Substitutions in a minibinder against a Corynebacterium septum formation initiator family protein

Target sequence, possibly a single domain of the protein: MSVTSAELDAVEKQLGRRPRGVVEISYRTPDGAPAVIKTTPKLPDGTPFPTLFYLTDPRLTAEASRLEVAHVMKWMESRLAEDEELAEDYQRAHEAFLAERNAMEDLGTDFSGGGMPERVKCLHVLIAYALAKGPDHFRLGTEAVAMAAEHGNLRGIAIPVDWPSCEGLGIDLDDFDFSNAEK

Starting minibinder, 67 residues: QRLNLSDEQLENLHDEYRVPKGVTPERAKTEDFFRDAAEMIVEAQEGRDATEEEIDDVARRLRRLLQ

This is the structural model for those sequences.
Amino acid sequence: MSVTSAELDAVEKQLGRRPRGVVEISYRTPDGAPAVIKTTPKLPDGTPFPTLFYLTDPRLTAEASRLEVAHVMKWMESRLAEDEELAEDYQRAHEAFLAERNAMEDLGTDFSGGGMPERVKCLHVLIAYALAKGPDHFRLGTEAVAMAAEHGNLRGIAIPVDWPSCEGLGIDLDDFDFSNAEK
Amino acid sequence: QRLNLSDEQLENLHDEYRVPKGVTPERAKTEDFFRDAAEMIVEAQEGRDATEEEIDDVARRLRRLLQ
């Protein structure tokens, strides 16, 4: 099933330019906006572009950036080093990501996105992937979306009402310094 | 060979990486973002971590193209 012209037009408005290589809308917000697109492993000119899942809703992209400024990625990465179950969970997410991308076209690389399986390098990729796959897919993705929902007040707006809460995941947002996130 | 990209391909990749981060074209021309984009481009194209030399080289090239 292909993406409609109306859907592409909506994504174009969100991005400020025409999206390239769109295969589907993988997630729509509760308020009806497209928010994650699935993209081809290569751009139209043949250049590798391995991102696969791509955030388009500006409320989500802005909040992902705020979480990054608050050092959430370093916090997640340090936990990967100390928690074997979390690392194994993230490894499974990485492998599933590669399998989905390779079903469209094999790029000949184990590089997925967002720093998987051992690093956390882009919360935008992790949030897109988690929203595309649901709250049971991988723990770090579930955590990133929950943090965006609570800090960004996006529950029921850009993020599903029934997504796990930070409290339910054992996360206290007061542990993070958002004072520099206005950039 | 590995990062054997035309100027047009590199500009397109820079634009593809700025958009999901919510970065305007103007803010995408900062040194910090040129380096972030360079790292992402090298890693995506080479399938491994970028070296500092690679990041410096690609960021410099992006700066020349987009100034």

The site on this septum formation initiator family protein combined a largely nonpolar surface (Leu15, Leu43, Thr47 to Pro50, and Tyr54) with the charged residues Arg17, Arg20, Glu68 and Lys121. Helix 1 of the starting binder lay against the two arginines and Tyr54, while helix 3 met Pro48, Pro50, Phe111 and Lys121. All structures and binding outcomes were computed, and none was measured experimentally. Each design was made from, and compared with, the best design so far, termed the incumbent.

Design 1. Leu13His and Asp15Ile on the binder sent predicted binding far below that of the incumbent. In helix 1, Leu13 had rested against target Thr47, and Asp15 had formed a salt bridge with target Arg17. The variant could not be placed reliably on the target. Making a nonpolar contact polar and removing a complementary charge could each have been costly, but their effects were not separated. The starting design was retained.

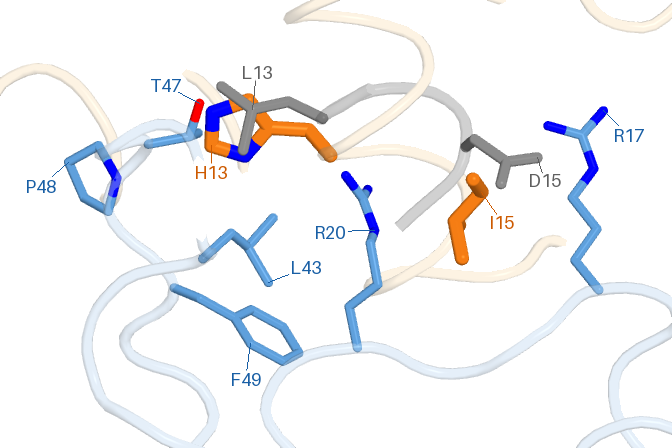
Leu13His and Asp15Ile are shown near target Arg17, Arg20 and Thr47, with old side chains gray, new ones orange and target residues blue. Only one of the repeated predictions is pictured each time, with dashes for its possible hydrogen bonds; the text goes by what most predictions agree on, which may be fewer bonds.

Design 2. Leu5His with Gln45Leu appeared highly detrimental to modelled binding and was rejected. Leu5, in a binder loop, had only grazed target Thr47. Gln45, in helix 3, had lain against target Pro48 and hydrogen-bonded to its backbone. A leucine side chain cannot form that bond, but no dependable complex emerged, and the loss could not be assigned to either substitution.

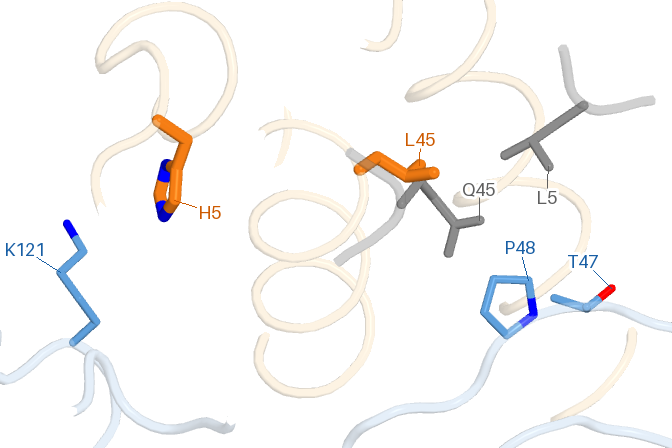
Leu5His and Gln45Leu are shown with target Thr47, Pro48 and Lys121.

Design 3. The Gln45Ile mutant was predicted to bind about as well as the incumbent. Isoleucine stayed against target Pro48 without the hydrogen bond, suggesting that this bond was dispensable. Elsewhere, binder Glu16 lost its backbone hydrogen bond with target Tyr54, and binder Tyr17 lost contact with target Phe49. The substitution was not kept.

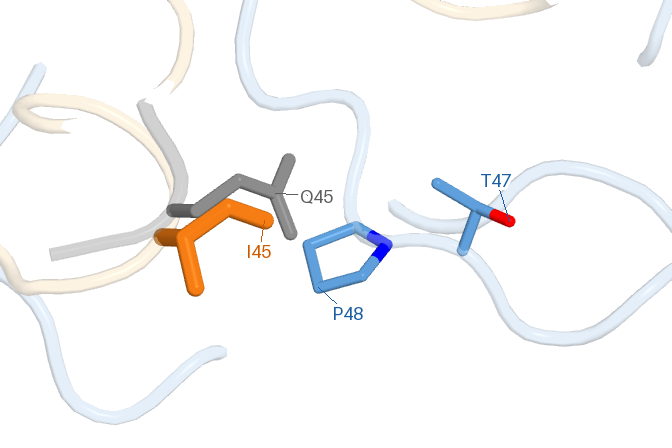
Gln45Ile is shown beside target Thr47 and Pro48.

Design 4. With Glu39Thr, the binder was expected to bind about as tightly as before. The helix 3 glutamate had formed a salt bridge with target Lys121, whereas the shorter, neutral threonine made no persistent target contact. Binder Glu43 and Asp49 also paired with that lysine, which may have made Glu39 redundant. The incumbent was unchanged.

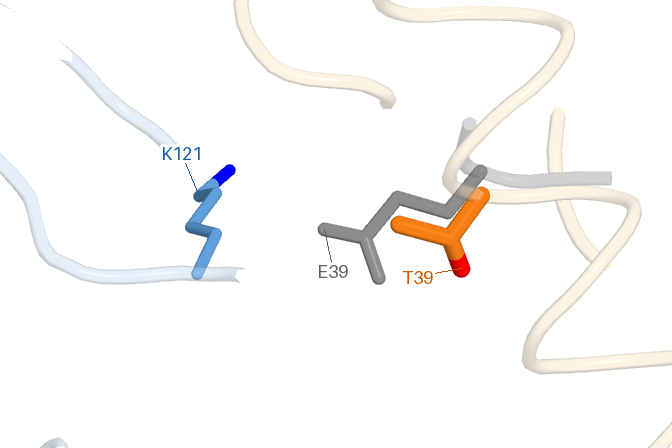
Glu39Thr is shown with target Lys121.

Design 5. Glu43Arg produced much weaker predicted binding and was discarded. Glu43, in helix 3, had contacted target Phe111 and formed a salt bridge with target Lys121. The arginine variant had no well-defined binding position. Reversing the charge probably turned attraction to the lysine into repulsion.

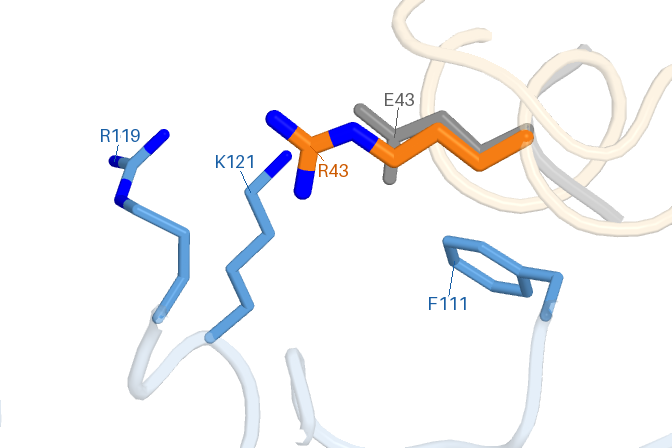
Glu43Arg is laid onto the earlier design's pose, with target Phe111, Arg119 and Lys121.

Design 6. Asn12Ile on the binder raised predicted binding above that of the incumbent. The helix 1 asparagine had only brushed target Arg20 and Asp45. Isoleucine settled against Arg20, and binder Gln9 gained packing against target Thr47. The carbon chain of an arginine offers nonpolar surface, which isoleucine may have covered better than a polar amide did. This design became the incumbent.

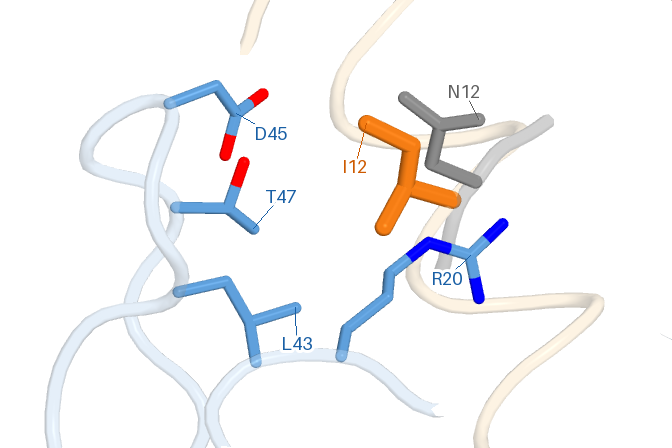
Asn12Ile is shown among target Arg20, Leu43, Asp45 and Thr47.

Design 7. The Lys21His mutant was predicted to bind much as the incumbent did. In helix 1, Lys21 had made a salt bridge with target Glu68, a backbone hydrogen bond with target Ser65 and a contact with target His124. Histidine gave up the polar bonds and lay against target Cys122 and His124. Binder Asp15 gained a backbone hydrogen bond with target Arg17, while binder Glu16 lost its own with target Tyr54. Gains and losses may have cancelled, and Lys21 was retained.

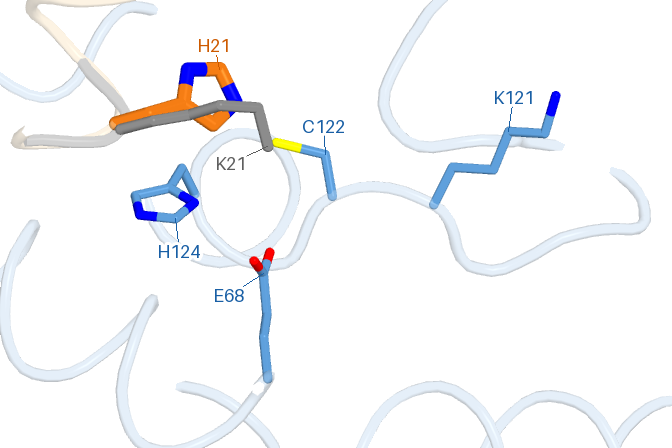
Lys21His is shown with target Glu68, Cys122 and His124.

Design 8. Ile12Gln appeared severely detrimental to computed binding and was not adopted. It removed the isoleucine that had leaned on target Arg20, and no reliable bound arrangement was found. Lost nonpolar contact may have contributed, but the contacts did not explain so large a fall, since the similarly polar asparagine had been tolerated here.

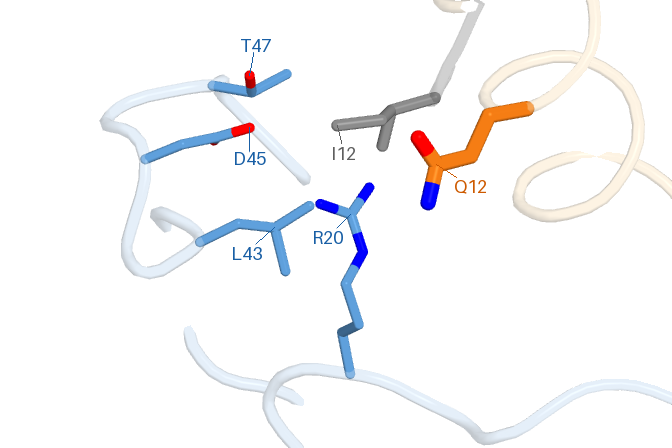
Ile12Gln is shown near target Arg20, Leu43, Asp45 and Thr47.

Design 9. With Val19Met, the binder was expected to bind with essentially unchanged strength. Val19, in helix 1, had touched target Leu15 and Arg17 in the incumbent. The longer methionine also reached target Tyr54, but binder Arg18 came close to the like-charged target Arg17. The position seemed to accept either hydrophobic side chain, and valine was kept.

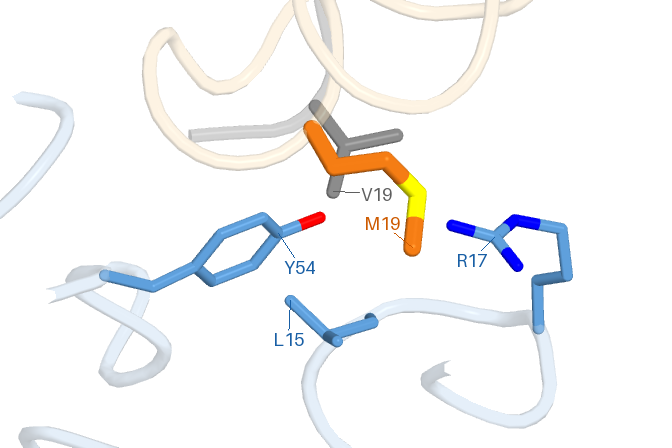
Val19Met is shown with target Leu15, Arg17 and Tyr54.

Design 10. Gln45Leu alone produced weaker predicted binding and was rejected. Leucine packed against target Pro48, which glutamine had only skimmed in this incumbent. However, binder Glu16 lost contact with target Leu43, as did binder Tyr17 with target Phe49. The local gain may have come at the expense of helix 1, although isoleucine here had also disturbed that helix without a net penalty in the starting design.

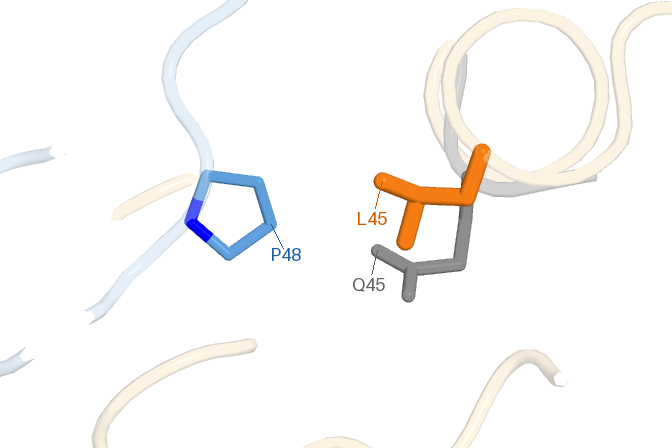
Gln45Leu is shown beside target Pro48.

Design 11. Glu16Asn and Asp49Phe on the binder lowered predicted binding sharply. Glu16, in helix 1, had formed salt bridges with target Arg17 and Arg20, hydrogen-bonded to target Tyr54 and contacted target Leu43 and Phe49. Asp49, in a binder loop, had scarcely reached target Lys121 in the incumbent. The variant gave no trustworthy complex. Replacing so connected a glutamate with a shorter, neutral residue seemed the likelier cause, but neither substitution was tested alone. Both were dropped.

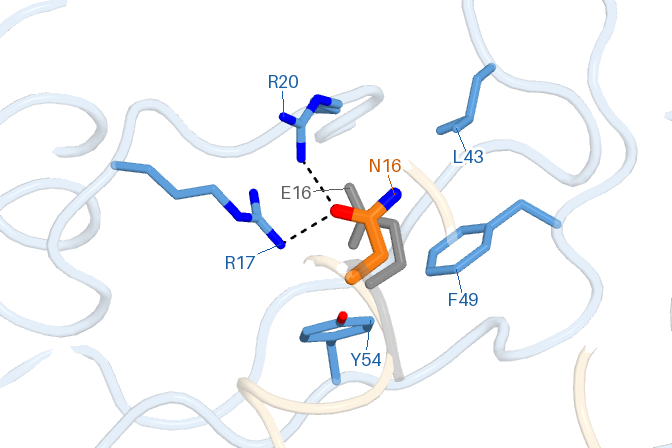
Glu16Asn is shown among target Arg17, Arg20, Leu43, Phe49 and Tyr54.

Design 12. Asp15Tyr with Pro20Asp, both in helix 1, appeared detrimental to modelled binding. Tyr15 still touched target Arg17 but lacked the aspartate's salt bridges to target Arg17 and Arg20. Asp20 lay against target Tyr54, as proline had. Binder Leu13 and Lys21 gained contacts, while binder Gln9 lost packing against target Thr47, and binder Ile12 and Glu16 lost theirs against target Arg20. The missing salt bridges or a new charge beside the aromatic ring could have been responsible. The incumbent stood.

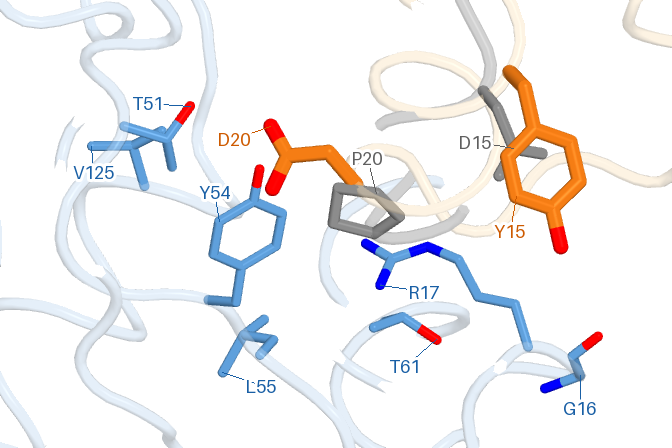
Asp15Tyr and Pro20Asp are shown with target Arg17, Thr51 and Tyr54.

Design 13. The Pro20Gln mutant was predicted to bind far more avidly than the incumbent. Glutamine preserved the contact with target Tyr54 and added a hydrogen bond to target Thr51. Binder Leu13 gained contact with target Phe49 and binder Lys21 with target Cys122, although binder Arg18 approached target Arg17. A long, neutral amide probably suited this position by reaching a partner that neither proline nor aspartate had engaged. Removing proline may also have relaxed the helix. The substitution was carried forward.

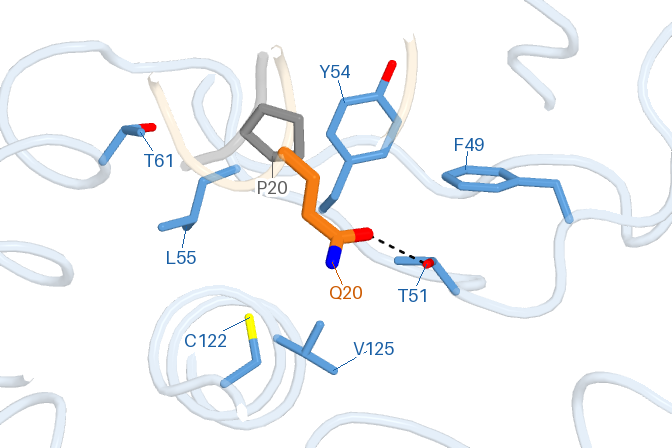
Pro20Gln is shown with target Phe49, Thr51, Tyr54 and Cys122.

Design 14. With Glu43Tyr, the binder was expected to bind less tightly. Tyrosine lay against target Gly115 and Lys121 and hydrogen-bonded to the Gly115 backbone. The salt bridge to Lys121 disappeared, as did the contact of binder Ala44 with target Phe111. Together with design 5, this suggested that negative charge mattered more here than added bulk. Glu43 was retained.

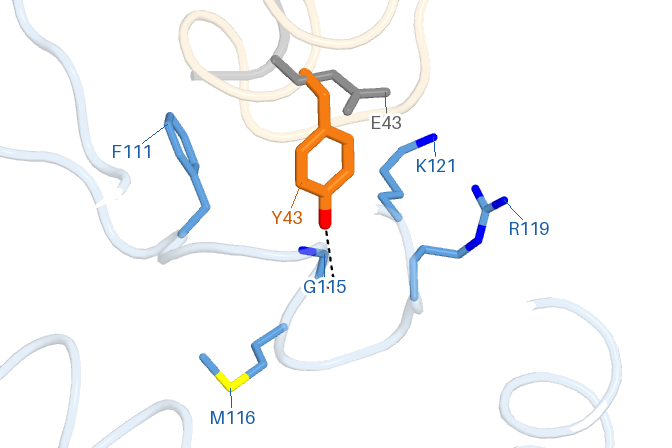
Glu43Tyr is shown near target Phe111, Gly115 and Lys121.

Design 15. Ile12Asn with Asp49Glu produced tighter predicted binding, and both were adopted. The restored Asn12 made only glancing contact with target Arg20, Leu43 and Asp45. In the binder loop, Asp49 had paired with target Lys121, and the longer glutamate bridged to target Arg119 as well. Binder Leu13, Glu16 and Met40 gained packing against target Leu43, Tyr54 and Phe49, respectively. Binder Arg18 moved clear of target Arg17, while binder Glu43 and Ala44 lost some packing. The added salt bridge was a plausible contributor, particularly as isoleucine had earlier outperformed asparagine, but Asp49Glu was never tested alone.

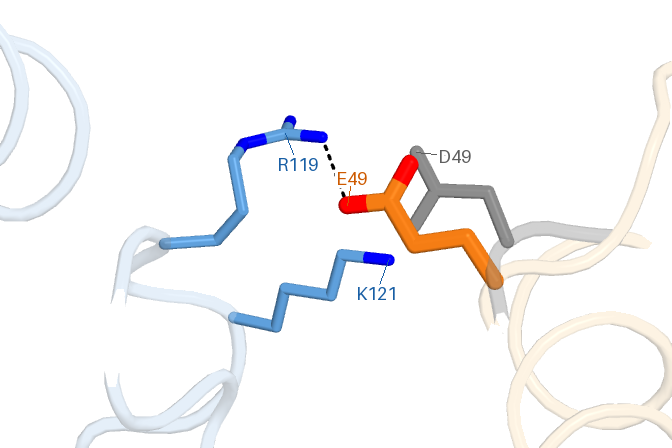
Asp49Glu is shown with target Arg119 and Lys121.

Design 15 was the best overall. It differed from the start only by Pro20Gln and Asp49Glu, had a confidently modelled interface and was predicted to bind far better.

Final sequence: QRLNLSDEQLENLHDEYRVQKGVTPERAKTEDFFRDAAEMIVEAQEGREATEEEIDDVARRLRRLLQ

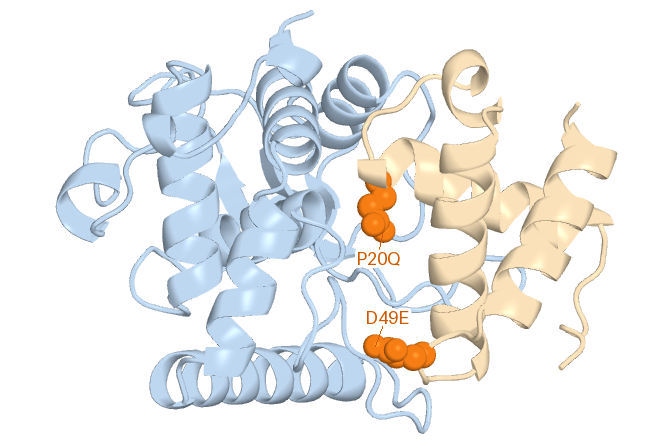
The whole final complex is shown with the target pale blue, the binder pale orange and the side chains that differ from the start as orange spheres.

Overall, the predictions favored acidic binder residues facing the target's basic ones: Asp15 and Glu16 toward Arg17 and Arg20, Glu43 toward Lys121, and Glu49 toward Arg119 and Lys121. Of these positions, only 43 was varied alone. The clearest single gain came from a neutral glutamine at binder position 20, which engaged target Thr51 and Tyr54. Binder Leu13 and Val19 supplied nonpolar contact, with methionine also accepted at 19, while binder positions 21 and 39 tolerated the loss of their salt bridges. Isoleucine at binder position 12 helped in one background but was absent from the best design. The predictions disfavored arginine or tyrosine at binder position 43, glutamine at 12 and leucine at 45, along with the paired substitutions that removed the charge from 15 or 16.